User: The target is dihydrofolate reductase from Bacillales.

Target sequence: MISYIVAHDPNLVIGKDNQLPWHLPGDLAYFKKQTMGKAMVMGRKTFESIGRPLPGRLNIVVTRNSDYQADGAVVVNTVGDAVNRAREYAPEVMVIGGAGLFNELMDQADRLYVTLVKQPFEGDTYFPEYREDWVLVSRSEEHQSDDGIAYDYRVYERKQTL

Starting minibinder: RHIRERLKELAKRVTDPKLKQFIRQVIYKLYRYVFFGSEDDSPESVNAELAKISLDDLRDFMRRFFPKASEERIEEVVRRLQ

Folding the sequences together gives this model.
């Protein structure tokens, strides 16, 4: 099972200038809860943004740079190798970004864990359009950040074509 | 007082919108870095790690995680926390 975990605004913005446009400390606890005990698949820029391997989870970094080293993480050079390595660790593969990985694996994704940020932001980086092919199967209560940004947690599953 | 709380207090006093936004980004990334590095999510554990961060540690953190920030911007934040 390939799952995505992402926060995006109503227009699918996930970033601006290689940073998040919003600050949601509560979303960090949700992210940790959903990823704990699983394999995380991420690009190099995402790993460097986090700044360390995250304990309690398998950290897999995808990069074309065969010389890249990341202590405490598994470095692979293809998305296929990342998925294969992640499946050996746990049944659910967690793709955590960035945009390049989201775009590349979108056709294989089975589930989306979405934090919907309920306010539009300026952005230069976007999550792929998904709303026509996906069914909302879960929605949390609404939360607010300290800055008054409303958000909730949603789970989408891919529509069955049978 | 933890360095994160001192930064929050500074952000309230700063009137320059760009500097205020920079400080808010520093607060968030610092919290994220500490929170993600801990297996124990308790506020006490996170606060204990935050309490170990010196002004020199904060300077190095800002250089690492904000490579486009000028040295002048970084030193201004440190100076105001002194």
């Amino acid at each position: 099972m390939i799952s995505y975990i992402v926060a995006h605004d109503p227009n699918l913005v996930i970033g601006k200038d290689n940073q998040l446009p919003w600050h949601l400390p509560g979303d960090l606890a949700y992210f940790k809860k959903q990823t704990m005990g699983k394999a995380m698949v991420m690009g190099r820029k995402t790993f460097e943004s986090i700044g360390r391997p995250l304990p309690g989870r398998l950290n897999i970094v995808v990069t074309r740079n065969s010389d890249y080293q990341a202590d405490g993480a598994v470095v692979v050079n293809t998305v296929g190798d990342a998925v294969n390595r992640a499946r050996e660790y746990a049944p659910e593969v967690m793709v955590i970004g960035g945009a390049g990985l989201f775009n590349e694996l979108m056709d294989q994704a089975d589930r989306l864990y979405v934090t919907l940020v309920k306010q539009p932001f300026e952005g230069d980086t976007y999550f792929p359009e998904y709303r026509e092919d996906w069914v909302l199967v879960s929605r949390s209560e609404e939360h607010q950040s300290d800055d008054g940004i409303a958000y909730d947690y949603r789970v989408y599953e891919r529509k069955q074509t049978l | 007082r933890h360095i994160r709380e001192r930064l929050k207090e500074l952000a309230k006093r700063v009137t320059d919108p760009k500097l205020k936004q920079f400080i808010r980004q520093v607060i968030y990334k610092l919290y994220r870095y500490v929170f993600f590095g801990s297996e124990d999510d308790s506020p006490e554990s996170v606060n204990a790690e935050l309490a170990k961060i010196s002004l020199d540690d904060l300077r190095d953190f800002m250089r690492r995680f904000f490579p486009k920030a000028s040295e002048e911007r970084i030193e201004e934040v440190v100076r105001r926390l002194q």

Expert: Every structure described here, and every gain, loss or tie, is computed rather than measured.

User: What happens on changing the binder's arginine 32 to asparagine?

Expert: Arg32 rests against target Leu28 and hydrogen-bonds to target Ser49. The replacement leaves predicted binding about the same. Asn32 keeps only the leucine contact, but binder Lys29 takes over the serine bonds, which may compensate. The starting design remains the current lead.

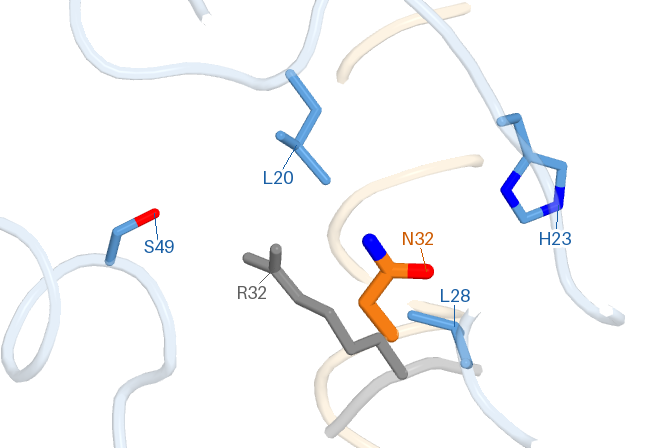
Arginine 32 to asparagine, with the old side chain gray, the new one orange, and target Leu20, His23, Leu28 and Ser49 blue. Throughout, dashed lines are the polar contacts of just the one model drawn; some don't hold up in repeat predictions, and the text doesn't count them.

User: What about phenylalanine 35 to tryptophan?

Expert: Phe35, on the binder's second helix, lies against target Leu28, Ala29 and Lys32. This candidate is a poorer predicted binder. The model cannot place it reliably, so crowding by the larger ring is only a possible explanation.

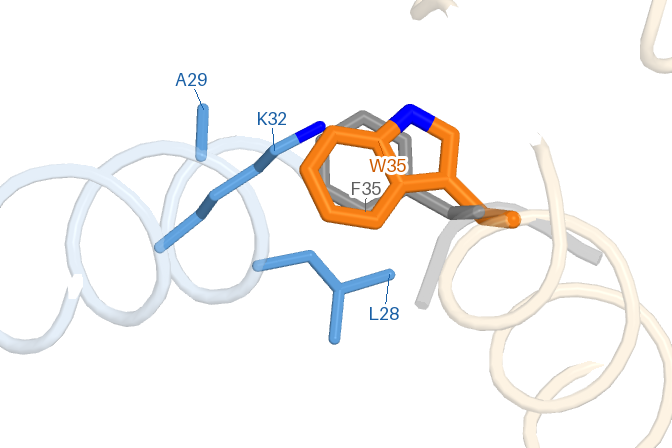
Phenylalanine 35 to tryptophan, beside target Leu28, Ala29 and Lys32.

User: And tyrosine 31 to phenylalanine?

Expert: Tyr31 touches target Pro25 and Leu28. Expected affinity is essentially unchanged, and tyrosine stays. Phenylalanine makes the same contacts, suggesting that the hydroxyl adds little on this nonpolar patch.

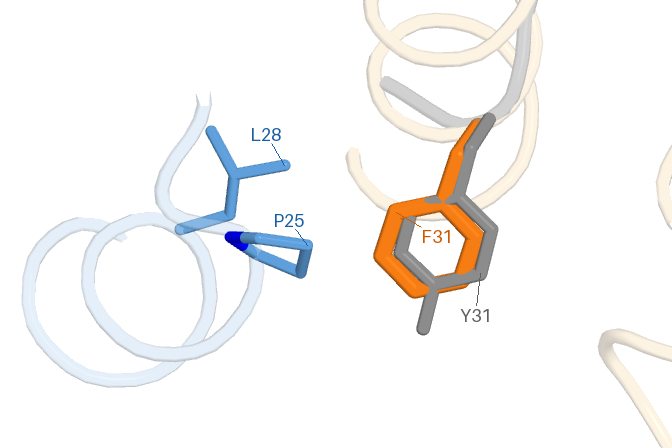
Tyrosine 31 to phenylalanine, with target Pro25 and Leu28.

User: How about tyrosine 33 to isoleucine together with serine 38 to aspartate?

Expert: Tyr33 covers target Gly51 and Arg52 and hydrogen-bonds to the latter, while the backbone of loop residue Ser38 bonds to target Lys32. By the model, this candidate is far less likely to bind. No dependable bound structure emerges. Losing the flat ring or disturbing the loop could be responsible, but the two effects cannot be separated.

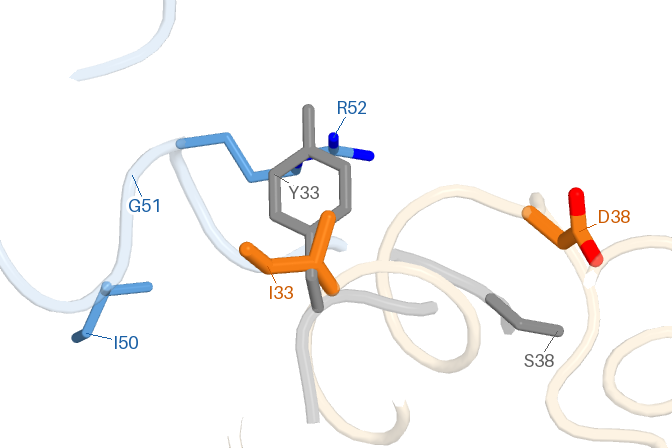
Tyrosine 33 to isoleucine and serine 38 to aspartate, with target Ile50, Gly51 and Arg52.

User: What of arginine 24 to glutamine with phenylalanine 35 to tyrosine?

Expert: Arg24 forms a salt bridge with target Asp147, and Phe35 meets target Leu28, Ala29 and Lys32. The pair is expected to reduce affinity. It removes a charge and adds a hydroxyl at a largely nonpolar contact, but the binding geometry is uncertain, and this candidate alone cannot show which matters.

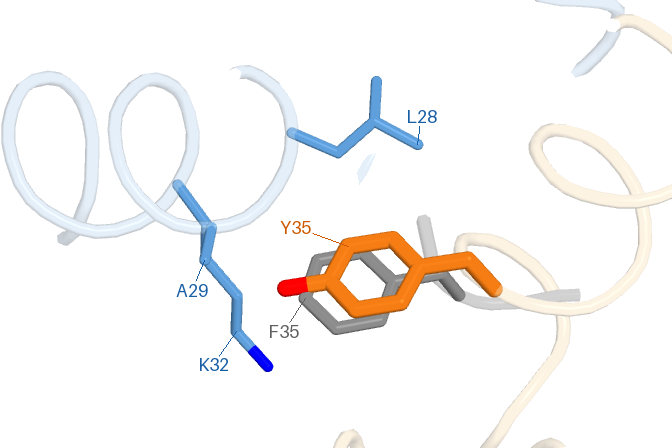
Phenylalanine 35 to tyrosine, near target Leu28, Ala29 and Lys32.

User: How does phenylalanine 65 to tyrosine fare?

Expert: Phe65, on the binder's fourth helix, sits against target Gly51. The result is a much poorer predicted binder, with no trustworthy placement on the target. Glycine allows close approach to the backbone, so there may be little room for an added hydroxyl.

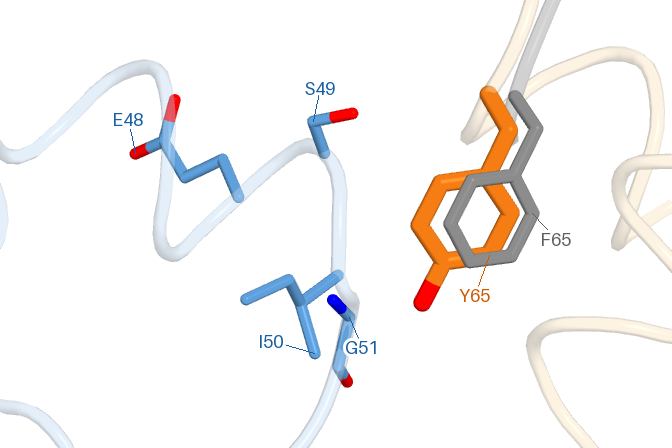
Phenylalanine 65 to tyrosine, with target Glu48, Ser49, Ile50 and Gly51.

User: And phenylalanine 36 to leucine?

Expert: Phe36, on the second helix, contacts a hydrophobic cluster of target Leu28, Phe31 and Leu54. This replacement is expected to enhance affinity greatly, and the candidate becomes the current lead. Leu36 retains those partners, and its backbone gains a hydrogen bond to target Arg57. Binder Arg64 also settles against target Gly51, though binder Tyr33 loses a hydrogen bond to target Arg52. The smaller hydrophobic side chain probably lets the helix seat more comfortably.

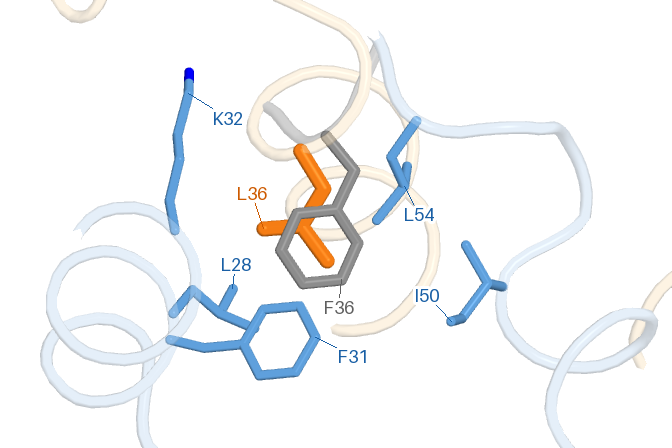
Phenylalanine 36 to leucine, among target Leu28, Phe31, Lys32, Ile50 and Leu54.

User: What does lysine 18 to glutamate do?

Expert: Lys18 has no persistent contact with the target. Predicted binding stays level with the current lead, so the replacement is dropped. Glu18 finds no partner either, and is probably too distant for the charge reversal to matter.

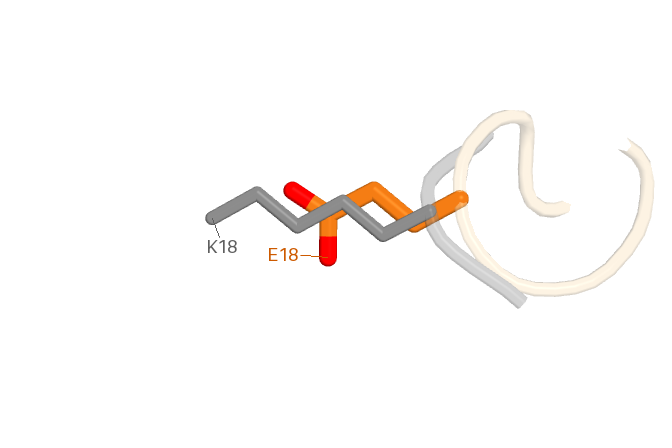
Lysine 18 to glutamate, with no target residue near enough to show.

User: And glutamate 39 to aspartate?

Expert: In the current lead, loop residue Glu39 touches target Pro55 and hydrogen-bonds to the backbone of target Gly56. The model finds this candidate about as likely to bind, and glutamate stays. The shorter Asp39 keeps only the proline contact, suggesting that the bond is worth little.

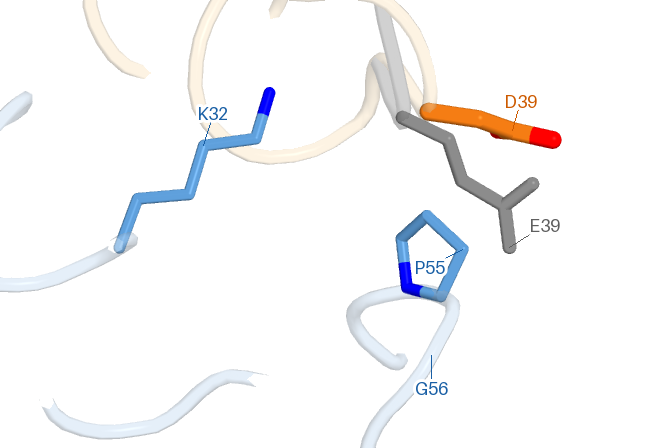
Glutamate 39 to aspartate, with target Lys32, Pro55 and Gly56.

User: What about arginine 24 to glutamine alone?

Expert: Arg24 pairs with target Asp147. Expected affinity hardly moves, leaving the current lead in place. Gln24 loses the salt bridge and only grazes target His23, while binder Gln25 loosens from that histidine. The bridge appears dispensable, which points toward Tyr35 as the trouble in the earlier pair, although that candidate still had Phe36.

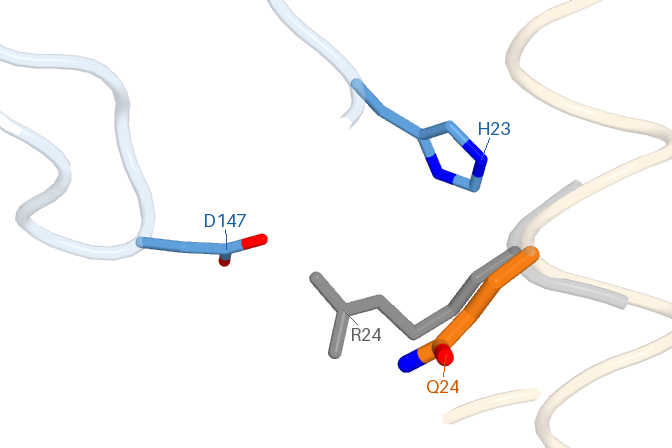
Arginine 24 to glutamine, with target His23 and Asp147.

User: How about lysine 29 to glutamine?

Expert: Lys29 merely brushes target Gln19. The candidate is a better predicted binder and becomes the current lead, carrying Leu36 along. Gln29 hydrogen-bonds to the backbone of target Ser49. New bonds also join binder Tyr28 to the backbone of target Leu24, and the backbone of binder Phe65 to target Gln19. A shorter, neutral amide may suit this polar edge better than a long, charged chain.

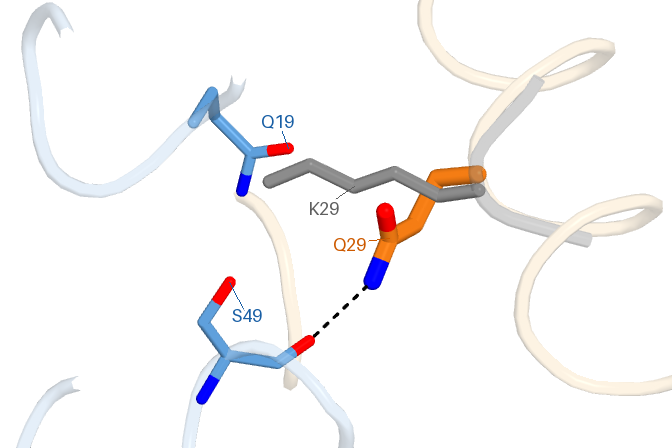
Lysine 29 to glutamine, with target Gln19 and Ser49.

User: What follows from arginine 32 to alanine plus phenylalanine 65 to valine?

Expert: Arg32 now touches target Leu28 and Ile50 and bonds to target Ser49, while Phe65 meets target Gly51 and Gln19. Predicted affinity is comparable, and neither replacement is kept. Ala32 retains only the leucine contact, and Val65 keeps its backbone bond while shifting onto target Ser49. Binder Gln29 switches its bond to target Gln19, and binder Gln25 gains one to target His23. These rearrangements may offset the losses.

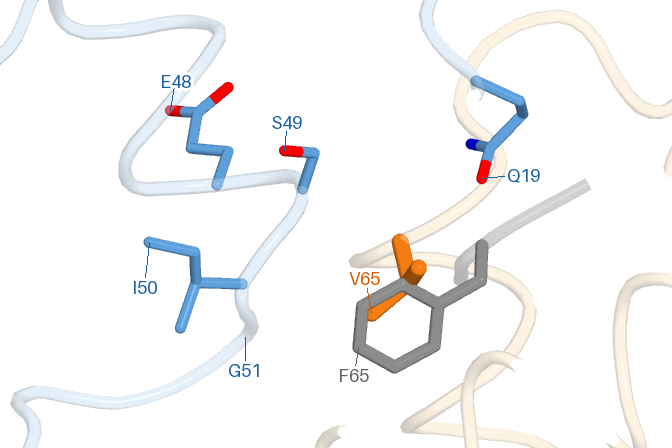
Phenylalanine 65 to valine, with target Gln19, Glu48, Ser49, Ile50 and Gly51.

User: And glutamine 25 to aspartate with isoleucine 27 to alanine?

Expert: Gln25 makes only glancing contact with target His23, and Ile27 has no lasting target partner. By the model, this candidate is more likely to bind, so both replacements enter the current lead. Asp25 hydrogen-bonds to the histidine, while Ala27 remains off the interface. A carboxylate is a good acceptor for a histidine NH, which could explain the gain, but neither replacement is assessed alone.

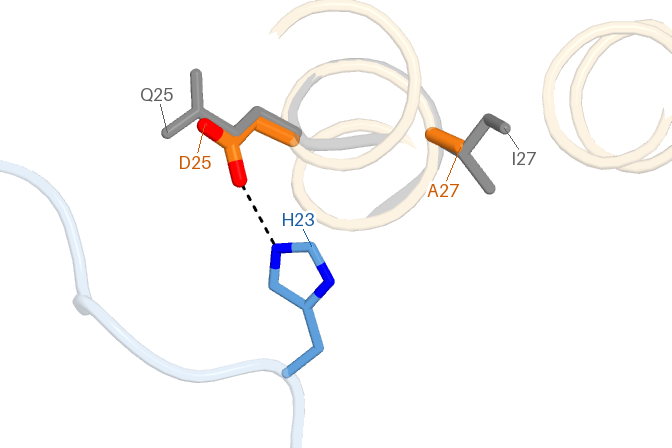
Glutamine 25 to aspartate and isoleucine 27 to alanine, with target His23.

User: What happens with tyrosine 28 to isoleucine?

Expert: Tyr28 spreads across target His23, Leu24, Pro25 and Leu28, bonding to the Leu24 backbone. The replacement is expected to reduce affinity. Ile28 reaches only target Trp22 and His23. Binder Asp25 loses its histidine bond, and binder Arg32 loses its hold on target Ile50 and the Ser49 backbone. A short, branched side chain apparently cannot span this surface or keep its neighbours positioned.

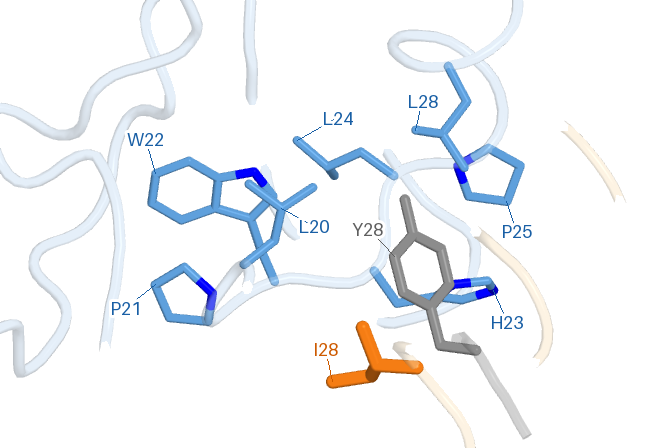
Tyrosine 28 to isoleucine, with target Leu20 through Pro25 and Leu28.

User: And tyrosine 33 to tryptophan?

Expert: Tyr33 lies over target Gly51 and Arg52, with its backbone bonded to the arginine. Modelled binding is much the same, so tyrosine stays. Trp33 reproduces these contacts, suggesting that either flat ring serves here.

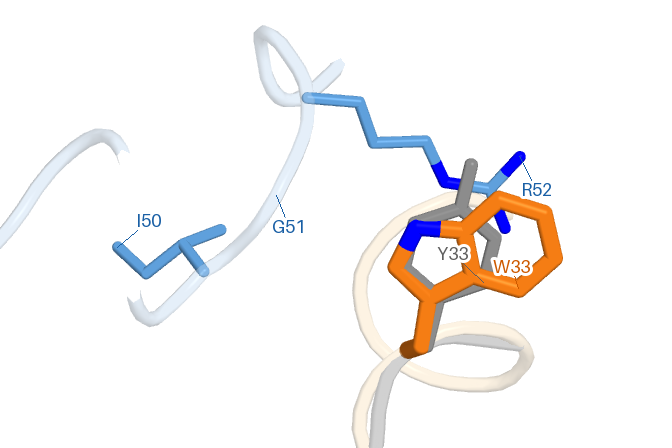
Tyrosine 33 to tryptophan, beside target Ile50, Gly51 and Arg52.

User: What about phenylalanine 35 to lysine with lysine 68 to asparagine?

Expert: Phe35 contacts target Leu28, Ala29 and Lys32, and loop residue Lys68 forms a salt bridge with target Asp17. The candidate roughly ties the current lead in predicted binding and is not adopted. Lys35 touches only the leucine, the bridge disappears, and binder Tyr28, Arg32 and Leu36 each lose some packing. The contacts do not explain why this costs so little.

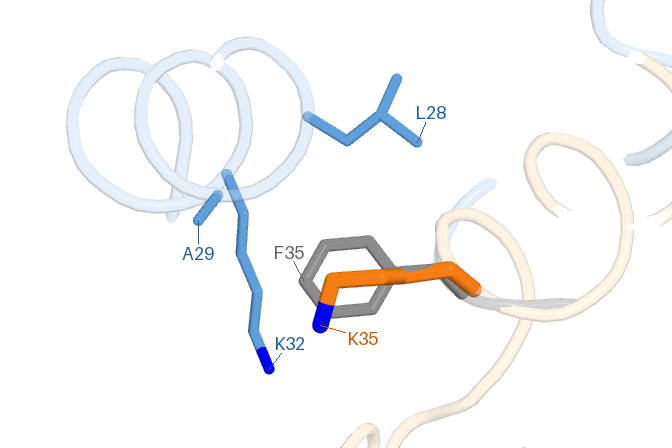
Phenylalanine 35 to lysine, with target Leu28, Ala29 and Lys32.

User: And arginine 24 to lysine with leucine 36 to arginine?

Expert: Arg24 pairs with target Asp147, while Leu36 nestles among target Leu28, Phe31 and Leu54. This is a far poorer predicted binder. Lys24 loses the bridge, Arg36 keeps only target Leu54, and binder Arg32 loses its bonds to target Ser49. A charge in the hydrophobic cluster is the likelier cause, since glutamine at binder position 24 gives up the same bridge without evident cost.

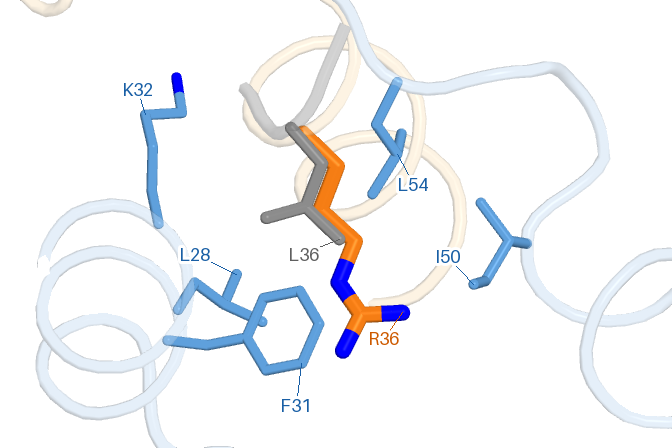
Leucine 36 to arginine, among target Leu28, Phe31, Lys32, Ile50 and Leu54.

User: Which design comes out best overall?

Expert: It combines phenylalanine 36 to leucine, lysine 29 to glutamine, glutamine 25 to aspartate and isoleucine 27 to alanine, and is a far better predicted binder than the start.

Final sequence: RHIRERLKELAKRVTDPKLKQFIRDVAYQLYRYVFLGSEDDSPESVNAELAKISLDDLRDFMRRFFPKASEERIEEVVRRLQ

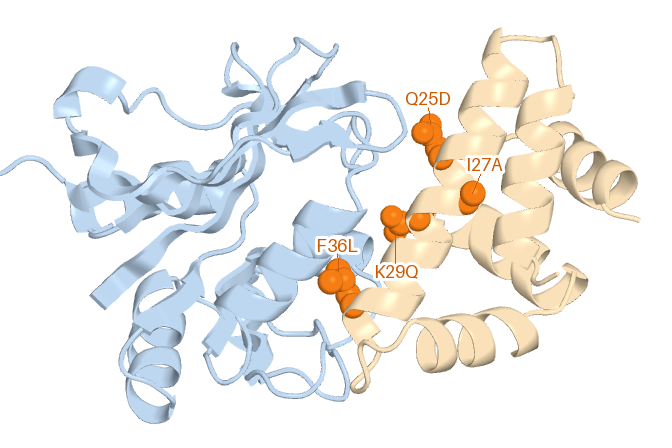
The whole final complex, with the target pale blue, the binder pale orange, and side chains that differ from the start as orange spheres.

User: What does this target want from a binder?

Expert: The predictions favor an interface carried by the binder's second helix, with a hydrophobic centre around target Leu28. They prefer leucine at binder position 36, against target Phe31 and Leu54, and tyrosine at 28, offering both a broad ring and a hydrogen bond. At the polar edges, they favor glutamine at 29, facing target Ser49, and aspartate at 25, facing target His23, though the latter is supported only together with alanine at 27.

Binder positions 31 and 33 each accept the alternative aromatic ring tried. The salt bridge from 24 appears optional, as does the long side chain at 32, perhaps because neighbours compensate.

The predictions argue against isoleucine at 28, tyrosine at 65, and isoleucine at 33 combined with aspartate at 38. They also disfavor tryptophan and probably tyrosine at 35, where flexible lysine seems tolerated, and most likely a charged side chain at 36.